Scientist: The target is tocopherol cyclase from a member of the Spirochaetota, and the sequence may be one domain of it. This enzyme family closes the ring in vitamin E synthesis. The binder is a 63-residue miniprotein. The two starting sequences are:
Target: MSIHSLFHPETFQGRHKENDYFEGWYFKMAKPSEVLAVIPGVAFGKNKEDRHAFIQVISSAEHRSWNIQFPFDSFKADKKRLLVEIEGNRFTPEEITLDLASDGLQLNGTARNLGLHPFPVTFKSPGIMGWYAYIPFMECFHGVVSTQHTLSGSLSLNGVETDFTGGSGYIEKDWGTSFPEAWVWLQSNCFPSKNVSCMLSVAKIPFLGKIFPGFLGFVQIGGELIRFGTYTGAKITKLESDETHARIQIQTKQQYIEFIAELGPTSKLAAPRQGKMERTILESILGTITVSVRDKDHTLVFQETGTHSGIELSEAKNLWM
Starting binder: VEVIGLVIKKDGDIYTITVKFQDDDGNILIVILDPQDSPDDGPPKNDPDDLKMEYYPNDDDDN

Predicted starting complex, target first:
Amino acid sequence: MSIHSLFHPETFQGRHKENDYFEGWYFKMAKPSEVLAVIPGVAFGKNKEDRHAFIQVISSAEHRSWNIQFPFDSFKADKKRLLVEIEGNRFTPEEITLDLASDGLQLNGTARNLGLHPFPVTFKSPGIMGWYAYIPFMECFHGVVSTQHTLSGSLSLNGVETDFTGGSGYIEKDWGTSFPEAWVWLQSNCFPSKNVSCMLSVAKIPFLGKIFPGFLGFVQIGGELIRFGTYTGAKITKLESDETHARIQIQTKQQYIEFIAELGPTSKLAAPRQGKMERTILESILGTITVSVRDKDHTLVFQETGTHSGIELSEAKNLWM
Amino acid sequence: VEVIGLVIKKDGDIYTITVKFQDDDGNILIVILDPQDSPDDGPPKNDPDDLKMEYYPNDDDDN
């Protein structure tokens, strides 16, 4: 396929970007005792001298985060597949290898991702963005690389080894110029039932001189994937949020879906504004998300609470007027 | 992939958006986003069946 990157959102999208650009991959590893998120990426400021690679780490076990910066020349990305290397750290959908040593962080080892669940890509709907992926002036693009997978292997964090074997993994990414002014992000794949995964992103989206609360997401239950967003004609019928809680109701053509999120302990994360990782936001990786799915007759089809959940509530009370 | 063309035709709240993409080999993809509905609270919504694509391979490798 000669227009490869449009249909492989998991690959590095920034080959022709020089400034005002960011791209980051979110690798989540969860077991009952802890969650680790590792976020490699690049940030391009206004000039070529303002370009850096980074690896951000969020650890539930240490109750903190790190943002390790690297020279951009250390960043290498394959043209055809997700393969990112930064100073001996290597990231693919199937495997990550870490060798991080920086002030207050030693993180080493190899984790493997077994039984990947790629998000569907078609010509008319390439990934979670759907056909909005073709709109070039979107401020932030989103990609889901794997909705869920099983972990294998061990990682050492500051001298403490954790065997993640049999744990739950998730991979996504974002790229563009900036994170939105306001958003909600919810993600979990740690449910009582096997093979259950969800993600919801709601944000203020600028579009041709207007700003609207745009959204996209999915609920996966075993072999069934319910995908929805502004581009599918779905509607948010309720959005309530405060500093620690969100309740979001979505009506699709076929279902009524509700997300109830409870924010757990948070860590600081660097976020992009005009390509620079200068914004500070709060992310929880130990929250809970209750997902309810009802059919058109309002009959409850599914209801479970996910744990070890990723949650960001950034100015969320301002999303909907 | 680079965006090498963008045309937006607007008549009131109805949009047609044409995007021209080019890859490193000079191949071109044109995507035509023809709105079916222009809701007050968001961008145009298209059913995937209404999305139009035109692909033009680069023949310069014949030189």
Where on the target does the binder sit, and what does it meet there?

Colleague: It sits on a largely greasy, aromatic surface. The middle is a target stretch from Trp131 to Phe137, including Tyr134, Ile135 and Pro136. On one side lie target Phe207, Leu208 and Phe212; on another, Phe123 and the target's first residues, among them Ile3, Leu6 and Phe7. Basic residues dot the rim: His16, Lys79, Lys124 and Lys210.

The binder covers this with four strands and a long loop. Its Leu33 and Asn46 rest on target Trp131, its Met53 on Phe123 and Tyr134, and its Pro43 and Pro44 on Phe207. Binder Asp24, at a strand's end, pairs with target Arg15 and His16.

Scientist: How far can the outcomes be trusted?

Colleague: They are predictions: the interfaces are model-generated, and the effects on binding are computed from them, not measured. Each mutant is compared with the working design, the best so far.

Scientist: The first mutant carries Tyr15Arg, Val19Leu and Leu33Thr. How does it fare?

Colleague: The predicted effect is negative, so the starting binder remains the working design. Tyr15 packs on target Leu208, but Arg15 only grazes Phe207. Val19 touches target Pro136, while Leu19 has no lasting contact. Thr33 stays on Trp131, as Leu33 does. One likely factor is that threonine, smaller and more polar, covers an aromatic ring less well than leucine, but the three mutations can't be separated here.

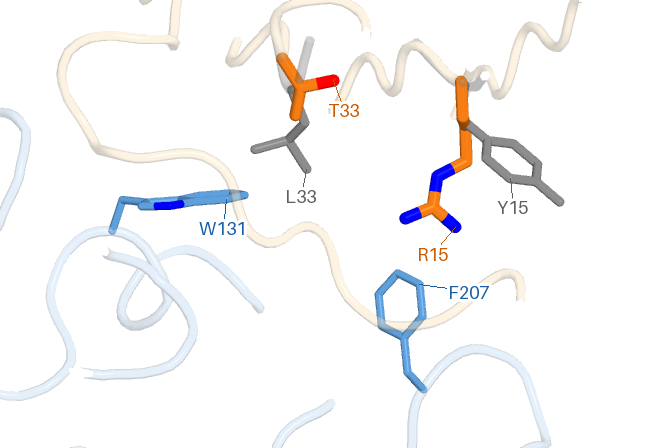
Close-up of Leu33Thr and Tyr15Arg near target Trp131 and Phe207, with old side chains in gray, new ones in orange and target residues in blue, the old binder laid onto the new pose. Here and below, any dashes link polar atoms that lie close in one sampled model; the description keeps to bonds found in a majority of the models.

Scientist: Next is Asn46Gln, in the long loop. What does it do?

Colleague: It is predicted to bind more tightly than the starting binder, and it becomes the working design. Asn46 lies on target Trp131 and also makes a hydrogen bond to it through its own backbone. Gln46 loses that bond but keeps the packing. Perhaps the longer side chain covers more of the tryptophan. Elsewhere, binder Ile17 gains contact with Ile135, and Asp37 gains a salt bridge with Lys210.

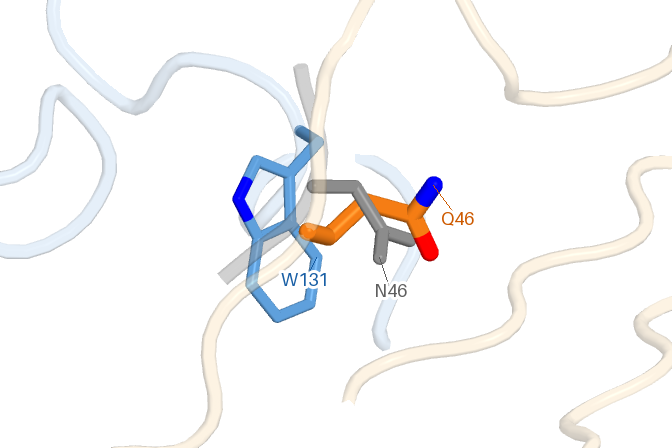
Close-up of Asn46Gln at target Trp131.

Scientist: With Gln46 in place, what about Leu33Phe, in the third strand?

Colleague: This one is predicted to bind more weakly, and the working design keeps Leu33. Phe33 holds on to target Trp131 and Ile135 and even adds Tyr134. Its neighbours lose out, though: Ile17 leaves Ile135, Pro35 leaves Trp131 and Pro44 leaves Phe212. The larger ring may be crowding a spot that leucine fills neatly.

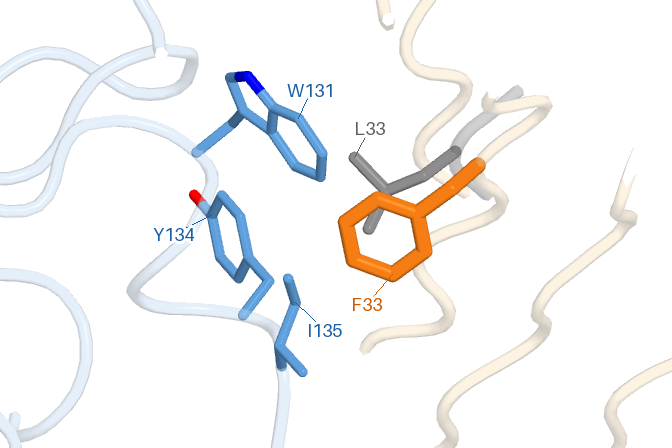
Close-up of Leu33Phe at target Trp131, Tyr134 and Ile135.

Scientist: And the mutant with Glu2His, Pro35Phe and Pro43Met?

Colleague: The predicted effect is neutral, and the working design stays as it is. His2 packs on target His16 just as Glu2 does. Phe35 moves from Trp131 to Phe207 and Leu208. Met43 keeps Phe212 and Thr230 and adds Pro213, while Ile17 loses Ile135. Contacts seem to be traded more than gained, and any one mutation could be masking another.

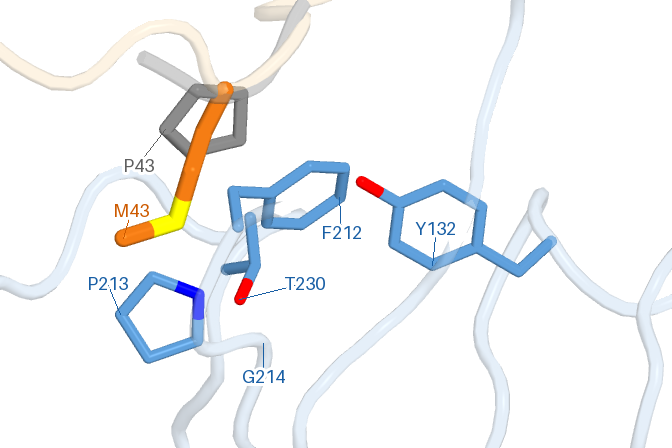
Close-up of Pro43Met at target Tyr132, Phe212, Pro213, Gly214 and Thr230.

Scientist: Then come Ile17Leu, Leu29Tyr and Leu33Ile, all in the strands. What happens?

Colleague: The predicted effect is strongly negative, and none of the three is kept. In the working design, Ile17 packs on target Ile135, Leu29 on Ile3 and Phe7, and Leu33 on Trp131 and Ile135. For the mutant, the model settles on no reliable placement, so there are no new contacts to read. The contacts can't say which mutation is to blame.

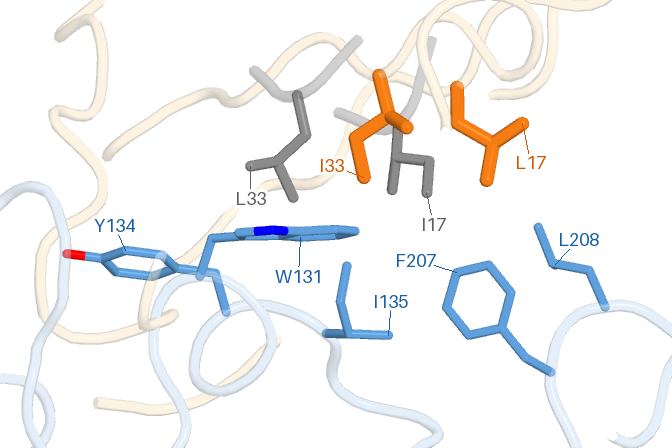
Close-up of Leu33Ile and Ile17Leu near target Trp131, Tyr134, Ile135, Phe207 and Leu208, the mutant laid onto the earlier design's pose.

Scientist: What about Met53Phe, in the fourth strand?

Colleague: The predicted effect is positive, and Phe53 joins Gln46 in the working design. Met53 packs on target Phe123 and Tyr134, and Phe53 packs on the same two. An aromatic ring probably suits these aromatic partners better than a flexible methionine does. Binder Tyr55 also picks up target Met1.

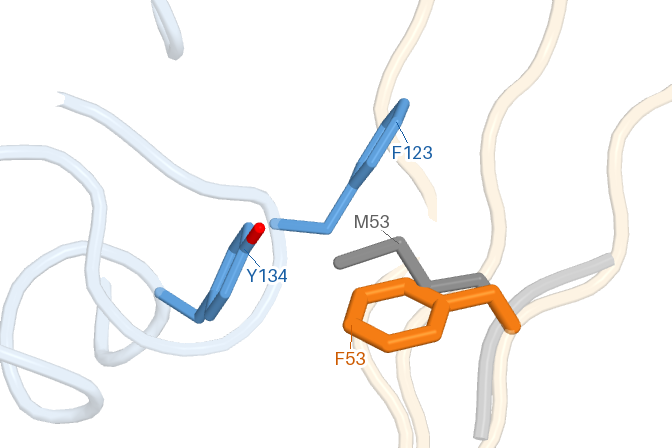
Close-up of Met53Phe at target Phe123 and Tyr134.

Scientist: Now Leu33Phe is tried in this updated design. Does the new background change the answer?

Colleague: Not in its favor: the mutant is predicted to bind far more weakly, and Leu33 stays. Leu33 and Phe33 touch the same target residues, Trp131, Tyr134 and Ile135. The losses are again elsewhere: Ile8 leaves Leu208, Ile17 leaves Ile135 and Pro48 leaves Lys124. That fits the idea that the ring is too bulky here and disturbs the packing around it.

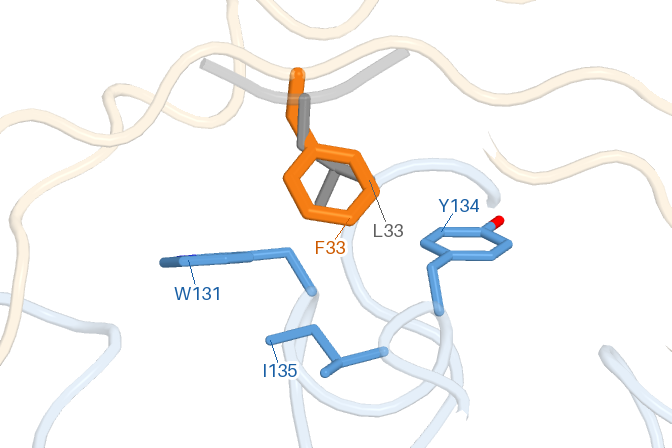
Close-up of Leu33Phe, in the updated design, at target Trp131, Tyr134 and Ile135.

Scientist: Pro44Asp is next, in the loop. What becomes of that contact?

Colleague: The mutant is predicted to bind more weakly, so Pro44 remains. Pro44 packs on two target rings, Phe207 and Phe212. Asp44 gives up both, touching Thr230 and forming a salt bridge with Lys235 instead. A charged side chain is a poor match for a greasy patch, and the new salt bridge apparently doesn't make up for it.

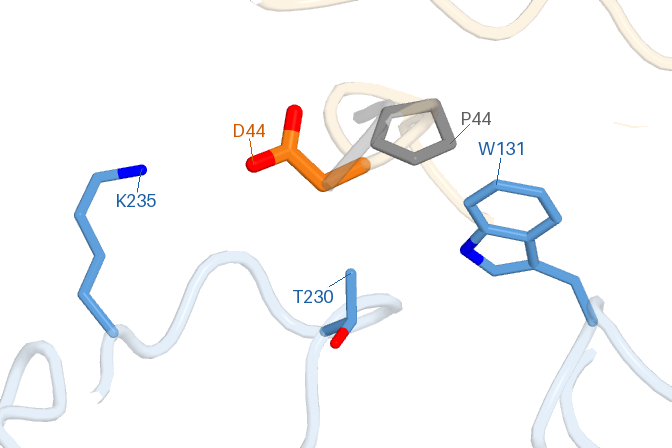
Close-up of Pro44Asp near target Trp131, Thr230 and Lys235, the old binder laid onto the new pose.

Scientist: The following mutant combines Asp24Thr, Pro35Phe and Pro43Met. How does that turn out?

Colleague: The predicted effect is strongly negative, and the working design is unchanged. Asp24 has a hydrogen bond to target His16 and a salt bridge with Lys79; Thr24 merely brushes His16. Phe35 again moves from Trp131 to Phe207 and Leu208, and Met43 packs on Tyr132, Phe212 and Thr230. Pro35Phe and Pro43Met were also in the neutral mutant with Glu2His, so suspicion falls on the lost charge at 24. The background differs, however, so that isn't proof.

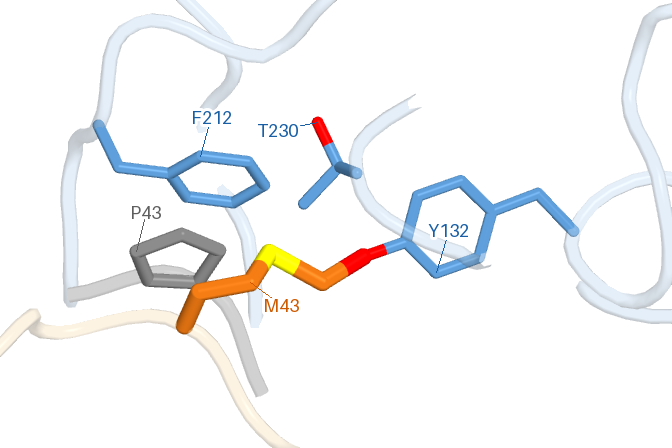
Close-up of Pro43Met, in the mutant with Asp24Thr, at target Tyr132, Phe212 and Thr230.

Scientist: What does Glu2Gln do, in the first strand?

Colleague: Very little: the predicted effect is neutral, and Glu2 stays. Both side chains pack on target His16. Glutamine is nearly the same size but uncharged, so the negative charge seems to matter little at this position.

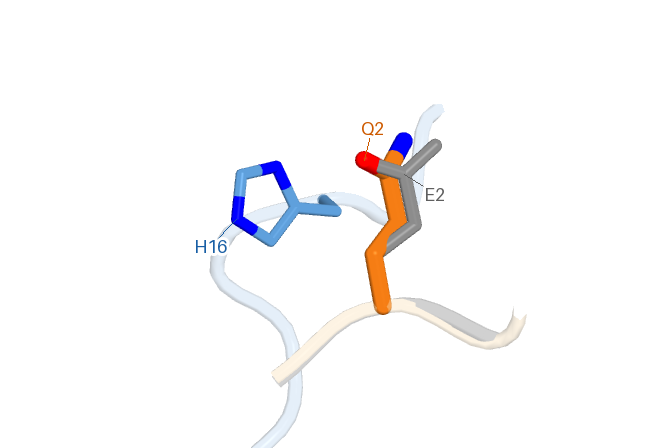
Close-up of Glu2Gln at target His16.

Scientist: And Tyr15Asn, in the second strand?

Colleague: The mutant is predicted to bind more tightly, and Asn15 enters the working design beside Gln46 and Phe53. Asn15 still packs on target Leu208, as Tyr15 does. Pro35 gains Phe207, while Tyr55 loses Met1. Those small shifts don't really explain the gain. At most, they suggest that a large ring isn't needed at 15.

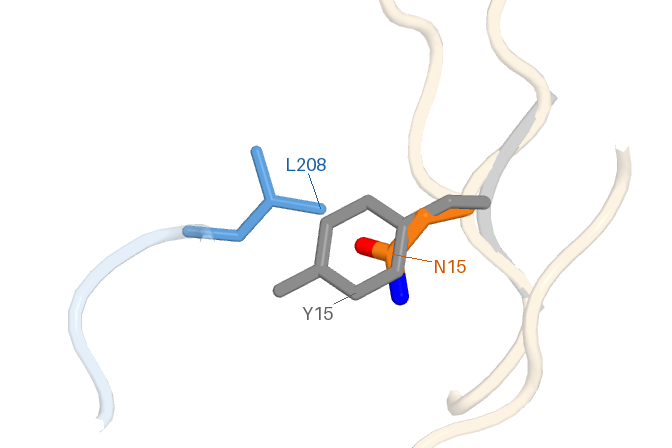
Close-up of Tyr15Asn at target Leu208.

Scientist: Glu2Gln is now made in the design with Asn15. What is the effect there?

Colleague: Neutral once more, and Glu2 is retained. The side chain packs on target His16 before and after, and nearby Asp24 gains a contact with Met1. The result agrees with the earlier one: charge at position 2 appears to count for little.

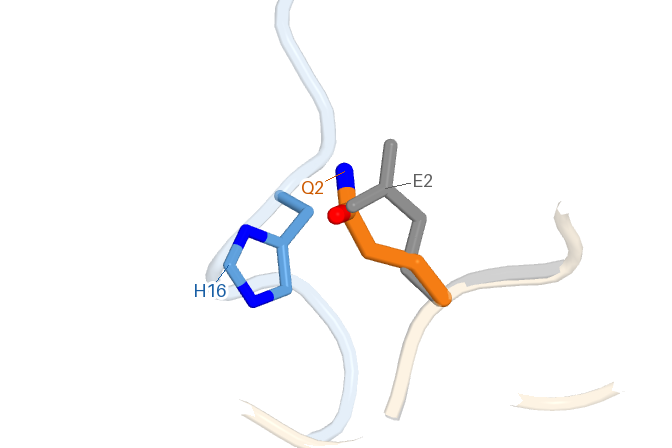
Close-up of Glu2Gln, in the design with Asn15, at target His16.

Scientist: How about Gly42Ser, in the long loop?

Colleague: There is no real change in predicted binding, and Gly42 stays. Gly42 only skims target Phe212, and Ser42 has no lasting contact at all. With so little touching the target here, a small polar side chain has little to win or lose.

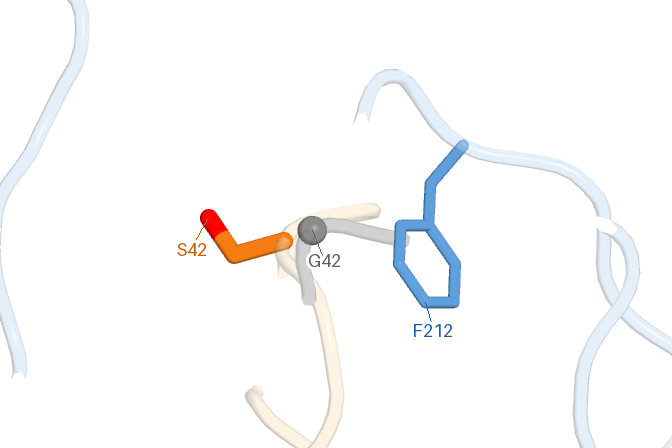
Close-up of Gly42Ser near target Phe212.

Scientist: The next mutant has Pro35Leu, Asp41Gly and Gln46Phe. What does the prediction say?

Colleague: The predicted effect is positive, and all three mutations are carried forward. Leu35 keeps Pro35's contacts with target Trp131 and Phe207. Phe46 stays on Trp131, where a ring against a ring is a plausible improvement. Gly41 gives up Asp41's salt bridge with Lys210 and only grazes that area. Around them, Ile17 gains Phe137 and Leu29 gains Phe123, Leu51 exchanges Lys124 for Phe123, and Phe53 loses Tyr134. Which mutation brings the benefit is unresolved.

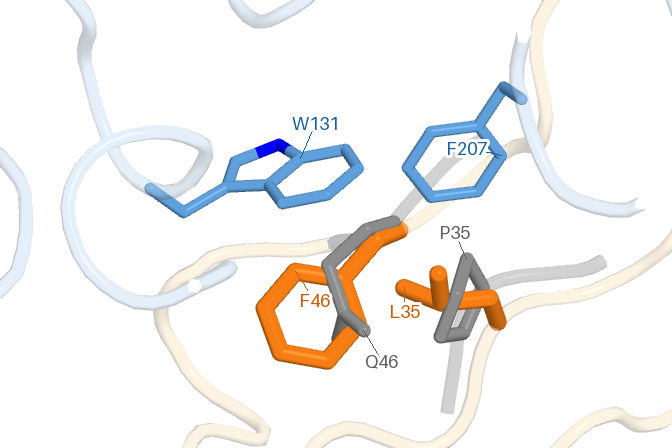
Close-up of Pro35Leu and Gln46Phe at target Trp131 and Phe207.

Scientist: Pro43Tyr comes next, on that design. Does it help or hurt?

Colleague: It is predicted to bind more weakly, so Pro43 holds its place. That is surprising from the contacts alone. Pro43 packs on target Phe212 and Thr230; Tyr43 keeps both, adds Pro213 and Gly214, and hydrogen-bonds to the backbone of Phe212 and Gly214. The tyrosine may simply be too large for this spot, but the contacts don't show a cost.

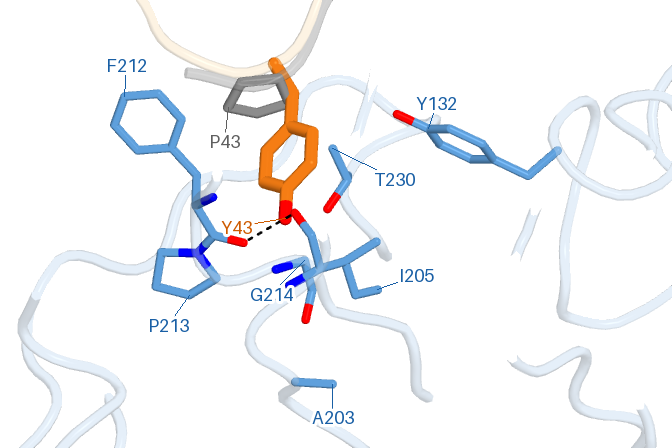
Close-up of Pro43Tyr near target Tyr132, Ala203, Ile205, Phe212, Pro213, Gly214 and Thr230.

Scientist: And the mutant with Glu2Gln, Val31Leu and Pro44Lys?

Colleague: The predicted effect is negative, and the working design stands. Gln2 keeps target His16, and that mutation is neutral both times it is made alone. Leu31 holds Tyr134 and adds Phe123. Lys44 keeps Phe207 and gains Leu208 but loses Phe212. Leu29 also drops Phe123, and Leu33 drops Ile135. A charge on a greasy patch is again a likely problem, though Val31Leu could share the blame.

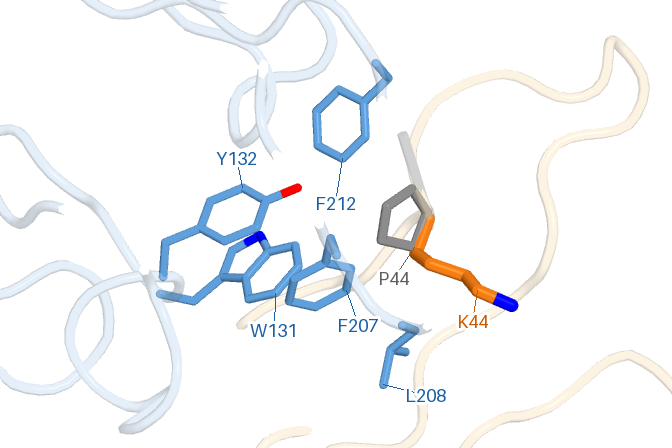
Close-up of Pro44Lys near target Trp131, Tyr132, Phe207, Leu208 and Phe212.

Scientist: So which design comes out best overall?

Colleague: The one carrying Tyr15Asn, Pro35Leu, Asp41Gly, Gln46Phe (Asn46 at the start) and Met53Phe. It is predicted to bind far more tightly than the starting binder.
Final binder: VEVIGLVIKKDGDINTITVKFQDDDGNILIVILDLQDSPDGGPPKFDPDDLKFEYYPNDDDDN

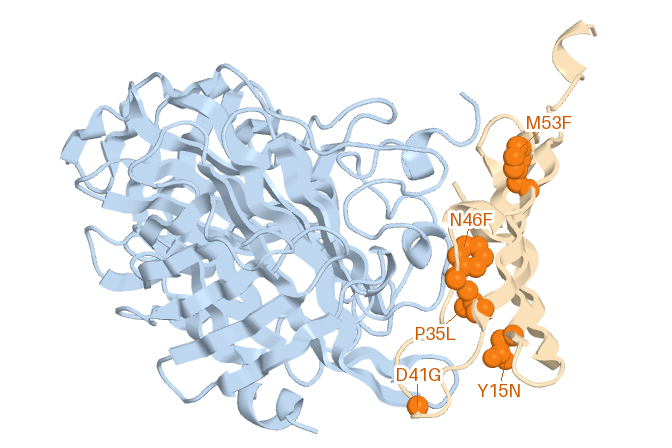
The whole final complex, with the target in pale blue, the binder in pale orange, and the side chains that differ from the start as orange spheres.

Scientist: What, then, does this target want from a binder?

Colleague: Above all, the predictions favor greasy side chains of the right size over its aromatic surface. At 33, facing target Trp131 and Ile135, leucine is the one to keep: phenylalanine does worse both times it is tried alone, and threonine and isoleucine appear only in mutants that lose. At 46, also on Trp131, glutamine beats asparagine, and phenylalanine is part of a winning trio. At 53, against Phe123, phenylalanine beats methionine.

Scientist: And in the loop and around the edges?

Colleague: Proline is favored at 44, over target Phe207 and Phe212. Aspartate alone is worse there, and lysine sits in a losing mutant. Proline is also favored over tyrosine at 43, while methionine there is never tested alone. Leucine at 35 looks promising, but only as part of that trio. At the rim, keeping Asp24 near His16 and Lys79 is prudent, though its value isn't isolated. Position 15 accepts a small polar asparagine, and positions 2 and 42 tolerate the changes tried alone.

What to avoid, then, is charge on the greasy patch, and bulk where the fit is already close. A longer list of contacts isn't enough either: Tyr43 and the first Phe33 both add target contacts of their own, and both are predicted to bind more weakly.